# Fitting a nanobody to the helical face of a DUF4376 protein

The site on this DUF4376 domain-containing protein poses a problem of mixed chemistry. Its helices present aliphatic and aromatic side chains close to polar and charged ones, so a nanobody must cover greasy surface without leaving polar groups stranded. Nothing here is measured: every structure and outcome is a computed prediction.

Target sequence, possibly one domain of the protein: MIQHREDSIRGMRLERLGIQPPADWNDVEQVRAVKKQEIGAECSAAIYAGVDVGGSHYSLTEHDQTELMAQAQTVKEGAAAVPYHADGELCRMYPAEEFTALAQAATAHVFYHRTYCNHVNAWISRADLAELDSIKYGAELPADLKKSMAAIIAAAGGGDGA

Starting nanobody: QVQLQESGGGLVQAGGSLRLSCAASGTVSDIFQMGWYRQAPGKEREFVATIIFFGATFYADSVKGRFTISRDNAKNTVYLQMNSLKPEDTAVYYCAVNLLSDPGETYWGQGTQVTVSS

Here is the predicted structure of the unmutated complex.
């Protein structure tokens, strides 16, 4: 009885995310597939929530990421300033140095969450039903996957290597 | 439904160079990143390099300064220029692609063998 109520609550939560619940909560492959979709949705939400830079907030939807990267490329090609805006602020010209700092912060944010999500998916792919219950967005990865992720993140943040 | 075709592997002497290619095809939406991993016999698959659509590149410490990743967006193709090759670089090299629309999903190539003889 308690387990069926928890499954019903989980099912309703998944449907609010646009995810079809598993037809059989005891079928590990169905539960893994649904868990990956749930984790992917939470990853997207974390990415889209964006970053705070210089006292302003910048959402990072897929459209925002594309626009930001187009302007970052314009700076890389030699523009001294580019037009952009923070959430709730008017468009203004950003000096190249300021925009580069914004683009770097956005890149780090997106790359971190995608890398974490990829490692959670690897964890899901090997987890049994009992372990799958413990896998939530933000959970600490198993030791081997934590080490793997740390190596990739270190490469991204490891400094001045070209 | 993304298909990856790697090429460019082979046998090379230590100190030599190879250039790997990986072309993405099929139901390709906007690609977020393309990268390379490698796996030597008896070892775990390890990260080598990645390039994201913003143009930023990241390298494992073991290959920095020797390997260069680049891409041709028009062809959905990533390249890995491998210079100053060492016997320790011997591995199967796998292309990996992530799309914007599905952040947790990785598409893998079949792998291409790189063998570096001393």
């Amino acid at each position: 009885m308690i387990q069926h109520r928890e499954d019903s609550i989980r099912g309703m939560r998944l449907e609010r995310l646009g995810i079809q619940p598993p037809a059989d909560w005891n079928d590990v492959e169905q539960v893994r597939a649904v868990k990956k979709q749930e984790i992917g949705a939470e990853c997207s939400a974390a990415i889209y929530a964006g970053v705070d830079v210089g006292g302003s907030h910048y959402s990072l939807t897929e459209h925002d990421q594309t626009e930001l990267m187009a302007q970052a490329q314009t700076v890389k090609e030699g523009a001294a300033a580019v037009p952009y805006h923070a959430d709730g602020e008017l468009c203004r010209m950003y000096p190249a140095e300021e925009f580069t700092a914004l683009a770097q912060a956005a890149t780090a944010h997106v790359f971190y969450h995608r890398t974490y999500c990829n490692h959670v998916n690897a964890w899901i792919s090997r987890a049994d039903l009992a372990e799958l219950d413990s896998i939530k967005y933000g959970a600490e990865l198993p030791a081997d996957l934590k080490k793997s992720m740390a190596a990739i993140i270190a490469a991204a943040g490891g400094g001045d290597g070209a | 439904q993304v298909q990856l075709q790697e090429s460019g592997g082979g046998l090379v002497q230590a100190g030599g160079s190879l250039r790997l290619s990986c072309a993405a095809s099929g139901t390709v939406s906007d690609i977020f990143q393309m990268g390379w991993y490698r796996q030597a016999p008896g070892k775990e698959r390890e990260f080598v390099a990645t390039i994201i659509f913003f143009g930023a590149t990241f390298y494992a410490d073991s290959v920095k300064g020797r390997f260069t990743i680049s891409r041709d967006n028009a062809k959905n193709t990533v390249y890995l220029q491998m210079n100053s090759l060492k016997p320790e670089d011997t591995a199967v090299y796998y292309c990996a692609v992530n799309l914007l629309s599905d952040p947790g999903e990785t598409y893998w190539g079949q792998g291409t063998q790189v063998t570096v003889s001393s």

Numbering runs sequentially along each chain and follows no antibody scheme. All substitutions are in the nanobody, and target residues are identified as such. Each mutant is made from the running best, initially the starting design, and compared with it.

## L100T

L100 sits in CDR3, where its backbone hydrogen-bonds to target R114. With threonine here, the mutant ranks far lower. No reliable binding arrangement emerges, so contacts cannot explain the drop. In this sequence background, a smaller, β-branched residue may unsettle the loop.

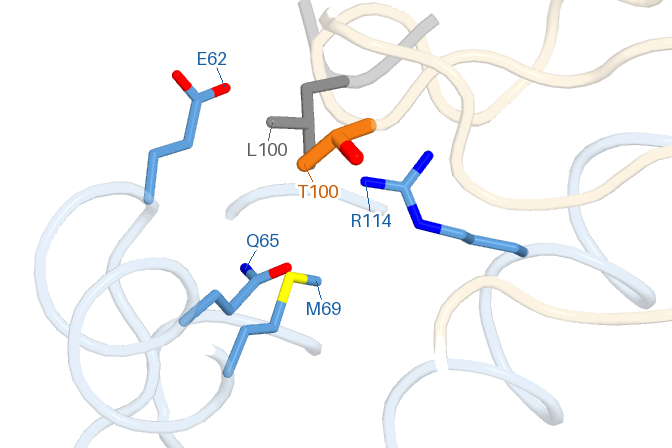
L100T near target E62, Q65, M69 and R114, with the old side chain gray, the new one orange and target residues blue. The close-ups each come from a single predicted structure, whose polar contacts are dashed; the text counts only contacts that most of the models share.

## S101G

The next CDR3 residue, S101, only grazes target E62. Glycine scores far below the running best, and the nanobody's placement becomes uncertain. Since serine contributes so little direct contact, the cost may come from giving the loop too much backbone freedom.

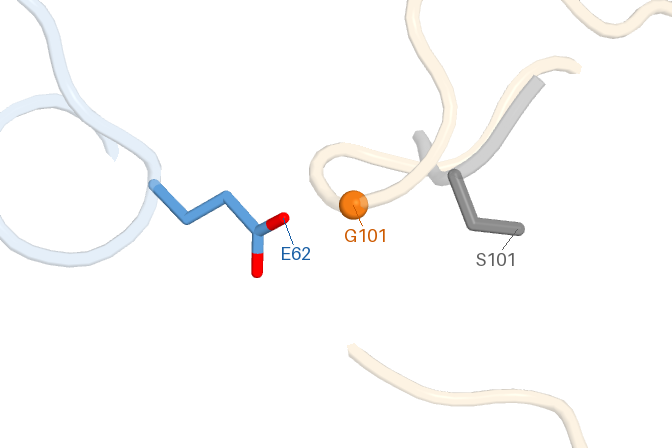
S101G beside target E62.

## F58L

F58 in CDR2 lies against a nonpolar patch formed by target F111, A155 and A156. The leucine mutant ranks lower. L58 keeps target F111 and A156 but loses A155, and the nanobody shifts. Other contacts form, while nanobody L100 loses its hydrogen bond to target R114. Leucine's shape probably fits this patch poorly.

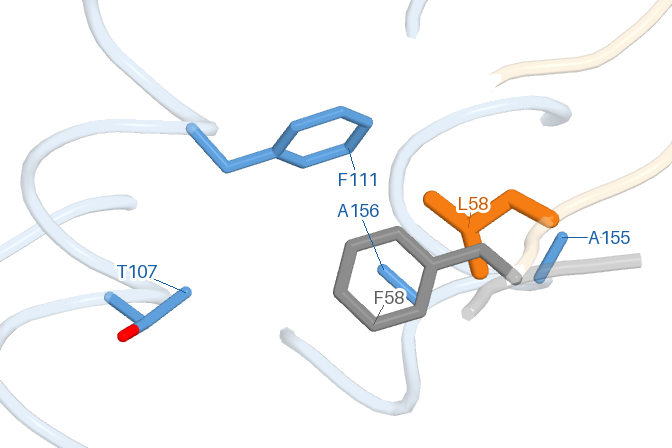
F58L with target T107, F111, A155 and A156.

## L100I

Isoleucine replaces the CDR3 leucine whose backbone bonds to target R114, and the mutant scores below the running best. I100 rests against target E62, Q65 and M69, but that hydrogen bond is gone. The nanobody moves, and its F54 trades target M69 for A72. The new packing apparently fails to repay these losses.

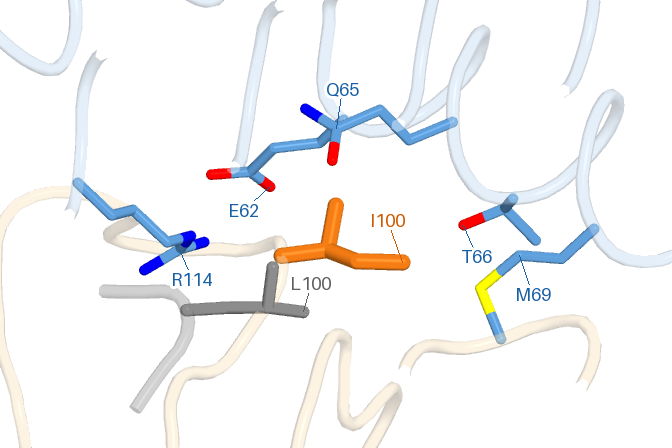
L100I among target E62, Q65, T66, M69 and R114.

## F54L

In CDR2, F54 contacts target M69 and T107. Leucine here ranks lower. It keeps target M69 and reaches A72 and A103 in place of T107, while nanobody D30 gains a hydrogen bond to target T66. The contacts give no clear explanation, though a flat ring may suit the methionine surface better.

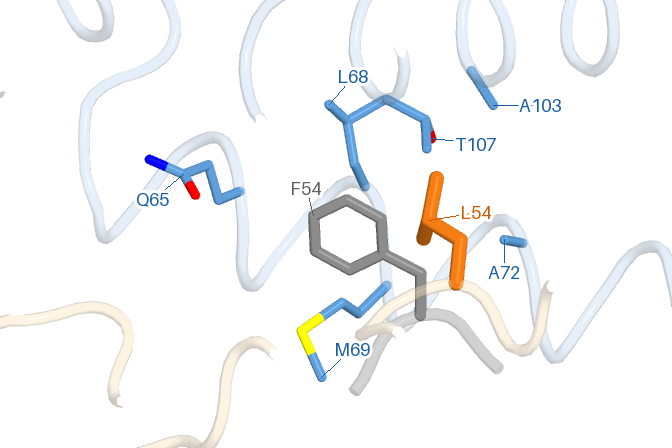
F54L with target Q65, L68, M69, A72, A103 and T107.

## D30S/A56S/F58I

D30 in CDR1 has no persistent partner. In CDR2, A56 brushes target T107, and F58 covers target F111, A155 and A156. This mutant ranks higher and becomes the running best, carrying all three substitutions forward.

Neither serine makes a stable contact, while I58 retains the whole nonpolar patch. Elsewhere, nanobody F32 gains target F111, F54 gains target A72, and P103 gains target I47. The interface may be seating more closely, but no single substitution can take the credit.

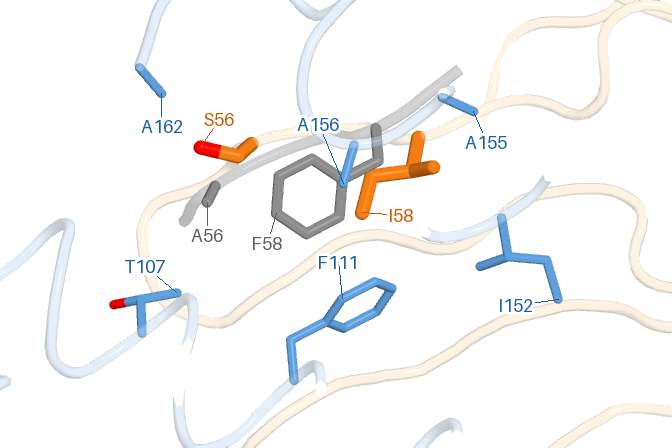
F58I and A56S with target T107, F111, I152, A155, A156 and A162.

## F53G/P103N/G104R

F53 in CDR2 leans on target M69. In CDR3, P103 meets target S44, I47 and R114, while G104 skims target G40, C43, C117 and N121. Together the substitutions score below the running best.

N103 keeps proline's partners and adds a hydrogen bond to target S44, and R104 reaches target Q37 and G40. However, G53 hardly reaches target M69, and nanobody F32 leaves target F111. Lost aromatic packing and altered loop geometry are both plausible causes.

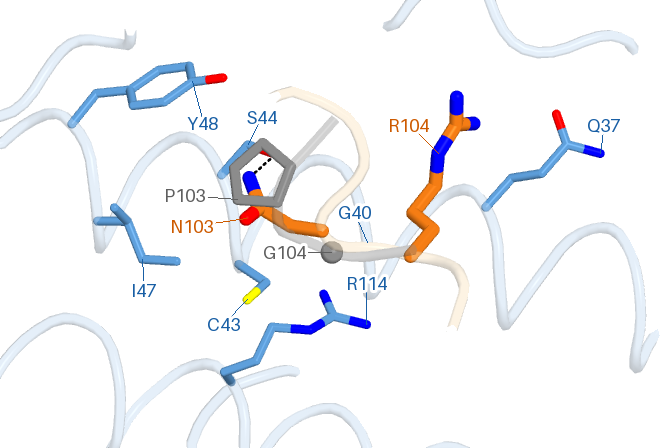
P103N and G104R near target Q37, G40, C43, S44, I47, Y48 and R114.

## I52F/T57N/L99D

In CDR2, I52 presses against target F111 and T57 lightly contacts target G159. The backbone of L99 in CDR3 bonds to target R114. The mutant ranks far lower, with no dependable model of the complex. A larger ring could crowd target F111, or aspartate could disturb CDR3, but the effects cannot be separated.

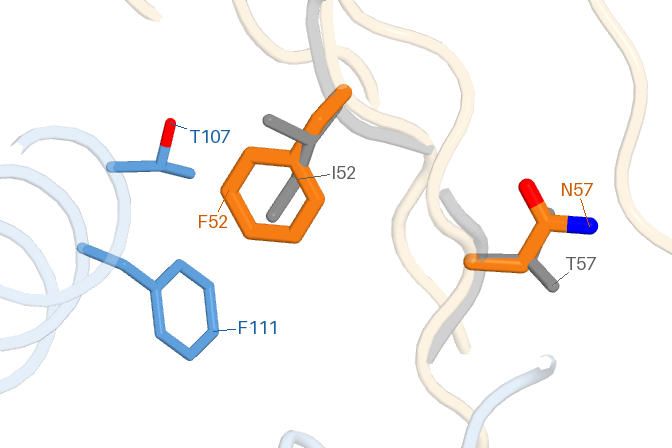
I52F and T57N, overlaid on the earlier design's pose, with target T107 and F111.

## T106A

T106 in CDR3 hydrogen-bonds to target N118. Alanine scores below threonine and makes only glancing contact with that asparagine. A methyl side chain can neither donate nor accept a hydrogen bond, so the missing hydroxyl is the likely cause.

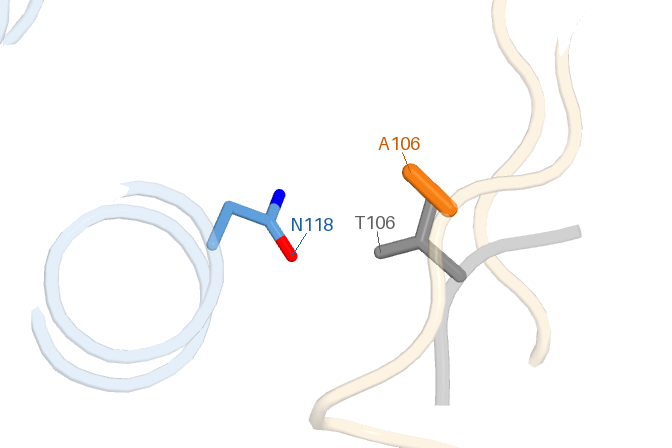
T106A beside target N118.

## I58L

I58 spans target F111, A155 and A156. Its isomer leucine ranks far lower. L58 holds the target's alanines but loses F111. As in F58L, leucine covers only part of the patch, which suggests that side-chain shape matters here as well as hydrophobicity.

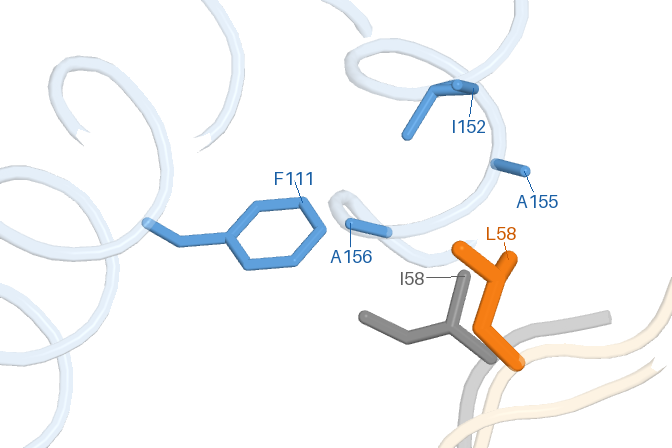
I58L with target F111, I152, A155 and A156.

## P103E

The ring of P103 nestles against target S44, I47 and R114. With glutamate, the mutant scores far below the running best. That packing disappears, leaving a backbone hydrogen bond to target S44, and no salt bridge forms with target R114. A flexible, charged side chain seems a poor replacement for a compact ring beside target I47.

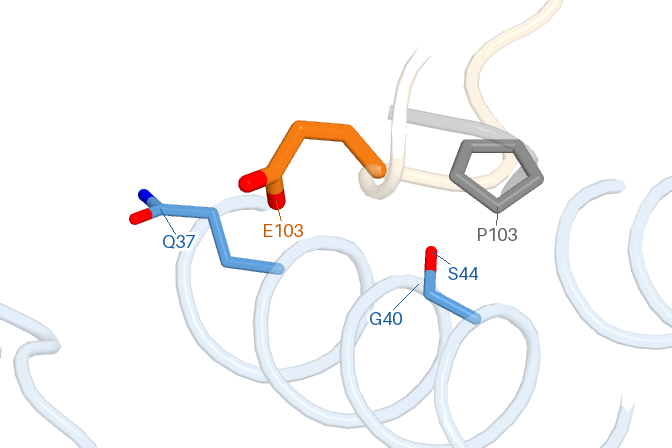
P103E near target Q37, G40 and S44, with the old nanobody overlaid on the new pose.

## L100T on the D30S/A56S/F58I background

In the current running best, L100 lies against target E62 and Q65. Threonine now ranks higher, and the substitution is carried forward.

The nanobody settles into a shifted position. T100 stays against target Q65 and bonds through its backbone to target Y48, while framework Y37 gains a hydrogen bond to target N118. Nanobody F32 moves from target F111 and R114 to I47 and Q65, and nanobody I52 loses target F111. The same substitution ranked far lower in the starting design, so the intervening changes presumably make this arrangement accessible.

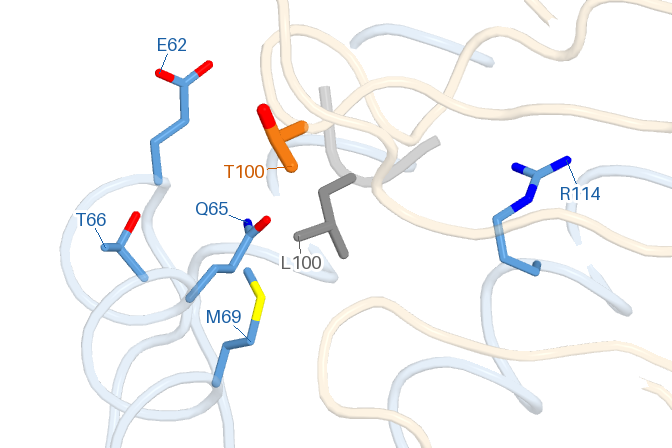
L100T among target E62, Q65, T66, M69 and R114.

## I58L/Y59F/S101F

I58 now contacts target T107, F111 and A156, and neighboring Y59 grazes target A155 and A156. The backbone of S101 bonds to target Y48 and E62. The triple mutant falls far below the running best and cannot be placed with confidence. Leucine at 58 is a suspect given its earlier results, but a bulky ring at 101 could also distort CDR3.

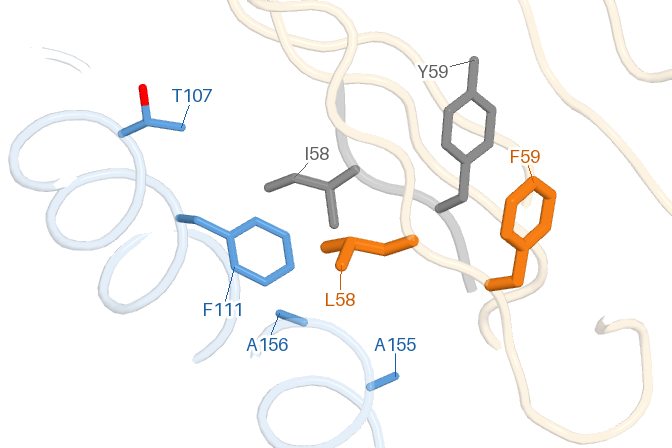
I58L and Y59F with target T107, F111, A155 and A156.

## F32M

F32 in CDR1 sits among target I47, Q65 and V110. Methionine scores above it, and this mutant becomes the running best.

M32 keeps those partners and also reaches target R114. Nanobody I52 regains target F111 and adds V110, and nanobody F53 picks up target A106, although nanobody F54 gives up target L68, A103 and A106. A slender, flexible side chain probably adapts to this space better than a rigid ring, letting part of CDR2 move closer.

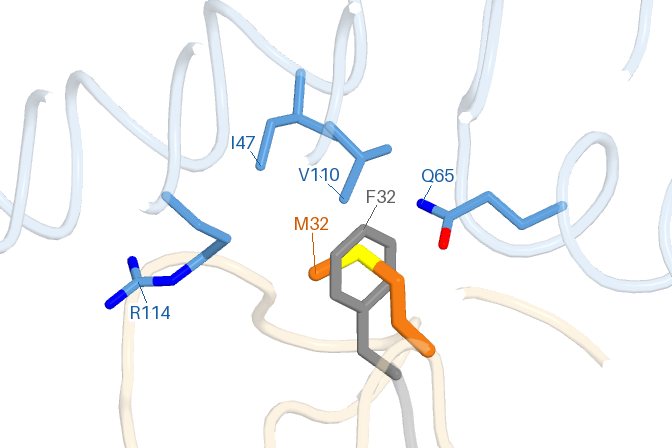
F32M with target I47, Q65, V110 and R114.

## S56A

By now, S56 in CDR2 both touches target T107 and hydrogen-bonds to it. The alanine mutant ranks about level, and serine stays. A56 keeps the contact without the hydrogen bond, which suggests that the bond does little more than repay the cost of removing water from the hydroxyl.

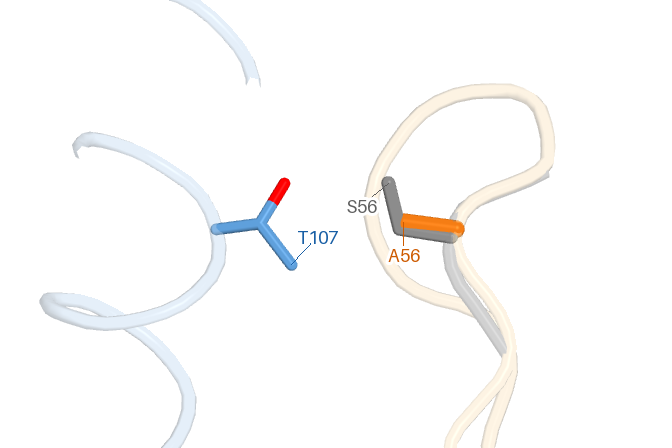
S56A beside target T107.

## F53N

F53 is surrounded by target Q65, L68, M69, A106, T107 and V110. Asparagine ranks far lower. N53 offers only a hydrogen bond to target Q65, and the nanobody shifts as its F54 takes over part of the vacated surface. Nanobody Y37 loses its bond to target N118, while nanobody I52 and D61 lose target F111 and A155, respectively. A small amide seems unable to replace a ring in this largely nonpolar groove.

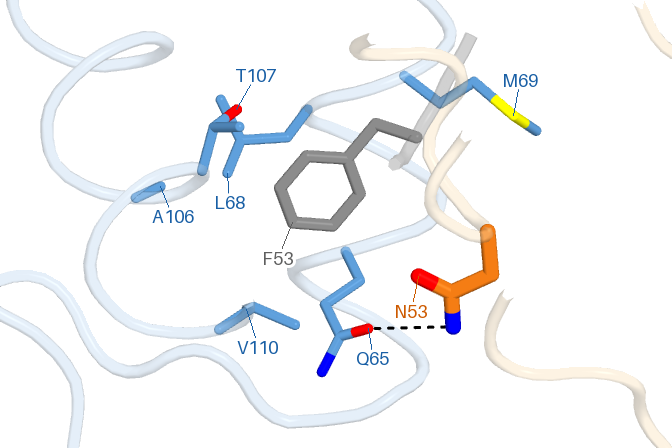
F53N with target Q65, L68, M69, A106, T107 and V110.

## S30M

S30 in CDR1 makes only faint contact with target T66 and M69. Methionine scores about the same, so the running best is unchanged. M30 does settle against both residues, but added contact at what is probably the interface rim may only offset the cost of ordering a long side chain.

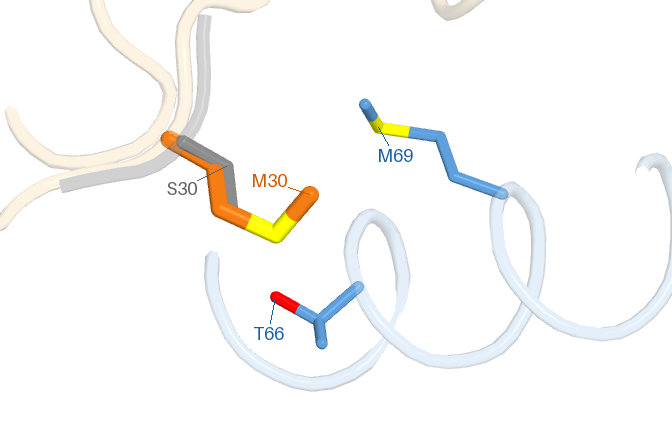
S30M near target T66 and M69.

## S101P

S101 hydrogen-bonds through its backbone to target Y48. The proline mutant ranks far lower and yields no trustworthy placement. Proline removes the backbone NH and restricts rotation. Since glycine also ranked far lower, this position may need a conformation that neither extreme of flexibility supports.

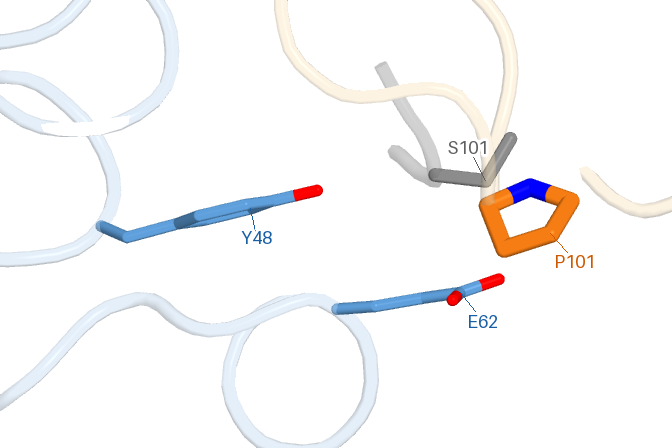
S101P, overlaid on the earlier design's pose, with target Y48 and E62.

## The resulting design

The overall best carries D30S/F32M/A56S/F58I/L100T. It ranks far higher than the starting design, and its interface is predicted with confidence.

Final nanobody: QVQLQESGGGLVQAGGSLRLSCAASGTVSSIMQMGWYRQAPGKEREFVATIIFFGSTIYADSVKGRFTISRDNAKNTVYLQMNSLKPEDTAVYYCAVNLTSDPGETYWGQGTQVTVSS

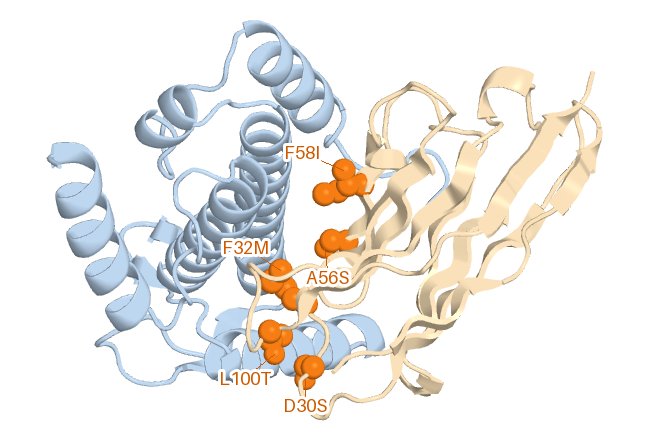
The whole final complex, with the target pale blue, the nanobody pale orange and side chains that differ from the start as orange spheres.

## What this target wants from a binder

The predictions favor a nonpolar core built around CDR2. Nanobody F53 fills the groove bordered by target L68, M69, A106 and V110, with nanobody F54 against target M69. Nanobody F47, T50, I52 and I58 gather around target F111. Aromatic rings are favored at 53 and 54, and isoleucine over leucine at 58. In CDR1, flexible methionine at 32 suits the space between target I47, Q65, V110 and R114.

In CDR3, the predictions favor small polar residues and a preserved loop shape. The backbones of nanobody T100 and S101 bond to target Y48, nanobody D102 and G104 to target S44, and nanobody T106 to target R114, while nanobody P103 lies against target S44, I47 and Y48. Threonine at 100 is favored only in the later background. Framework Y37 and K64 add hydrogen bonds to target N118 and the backbone of target A155.

The substitutions to avoid, by these predictions, are asparagine at 53, leucine at 54 or 58, glycine or proline at 101, glutamate at 103 and alanine at 106. Nanobody positions 30 and 56 appear more forgiving: extra packing at the first and a hydrogen bond at the second make little predicted difference.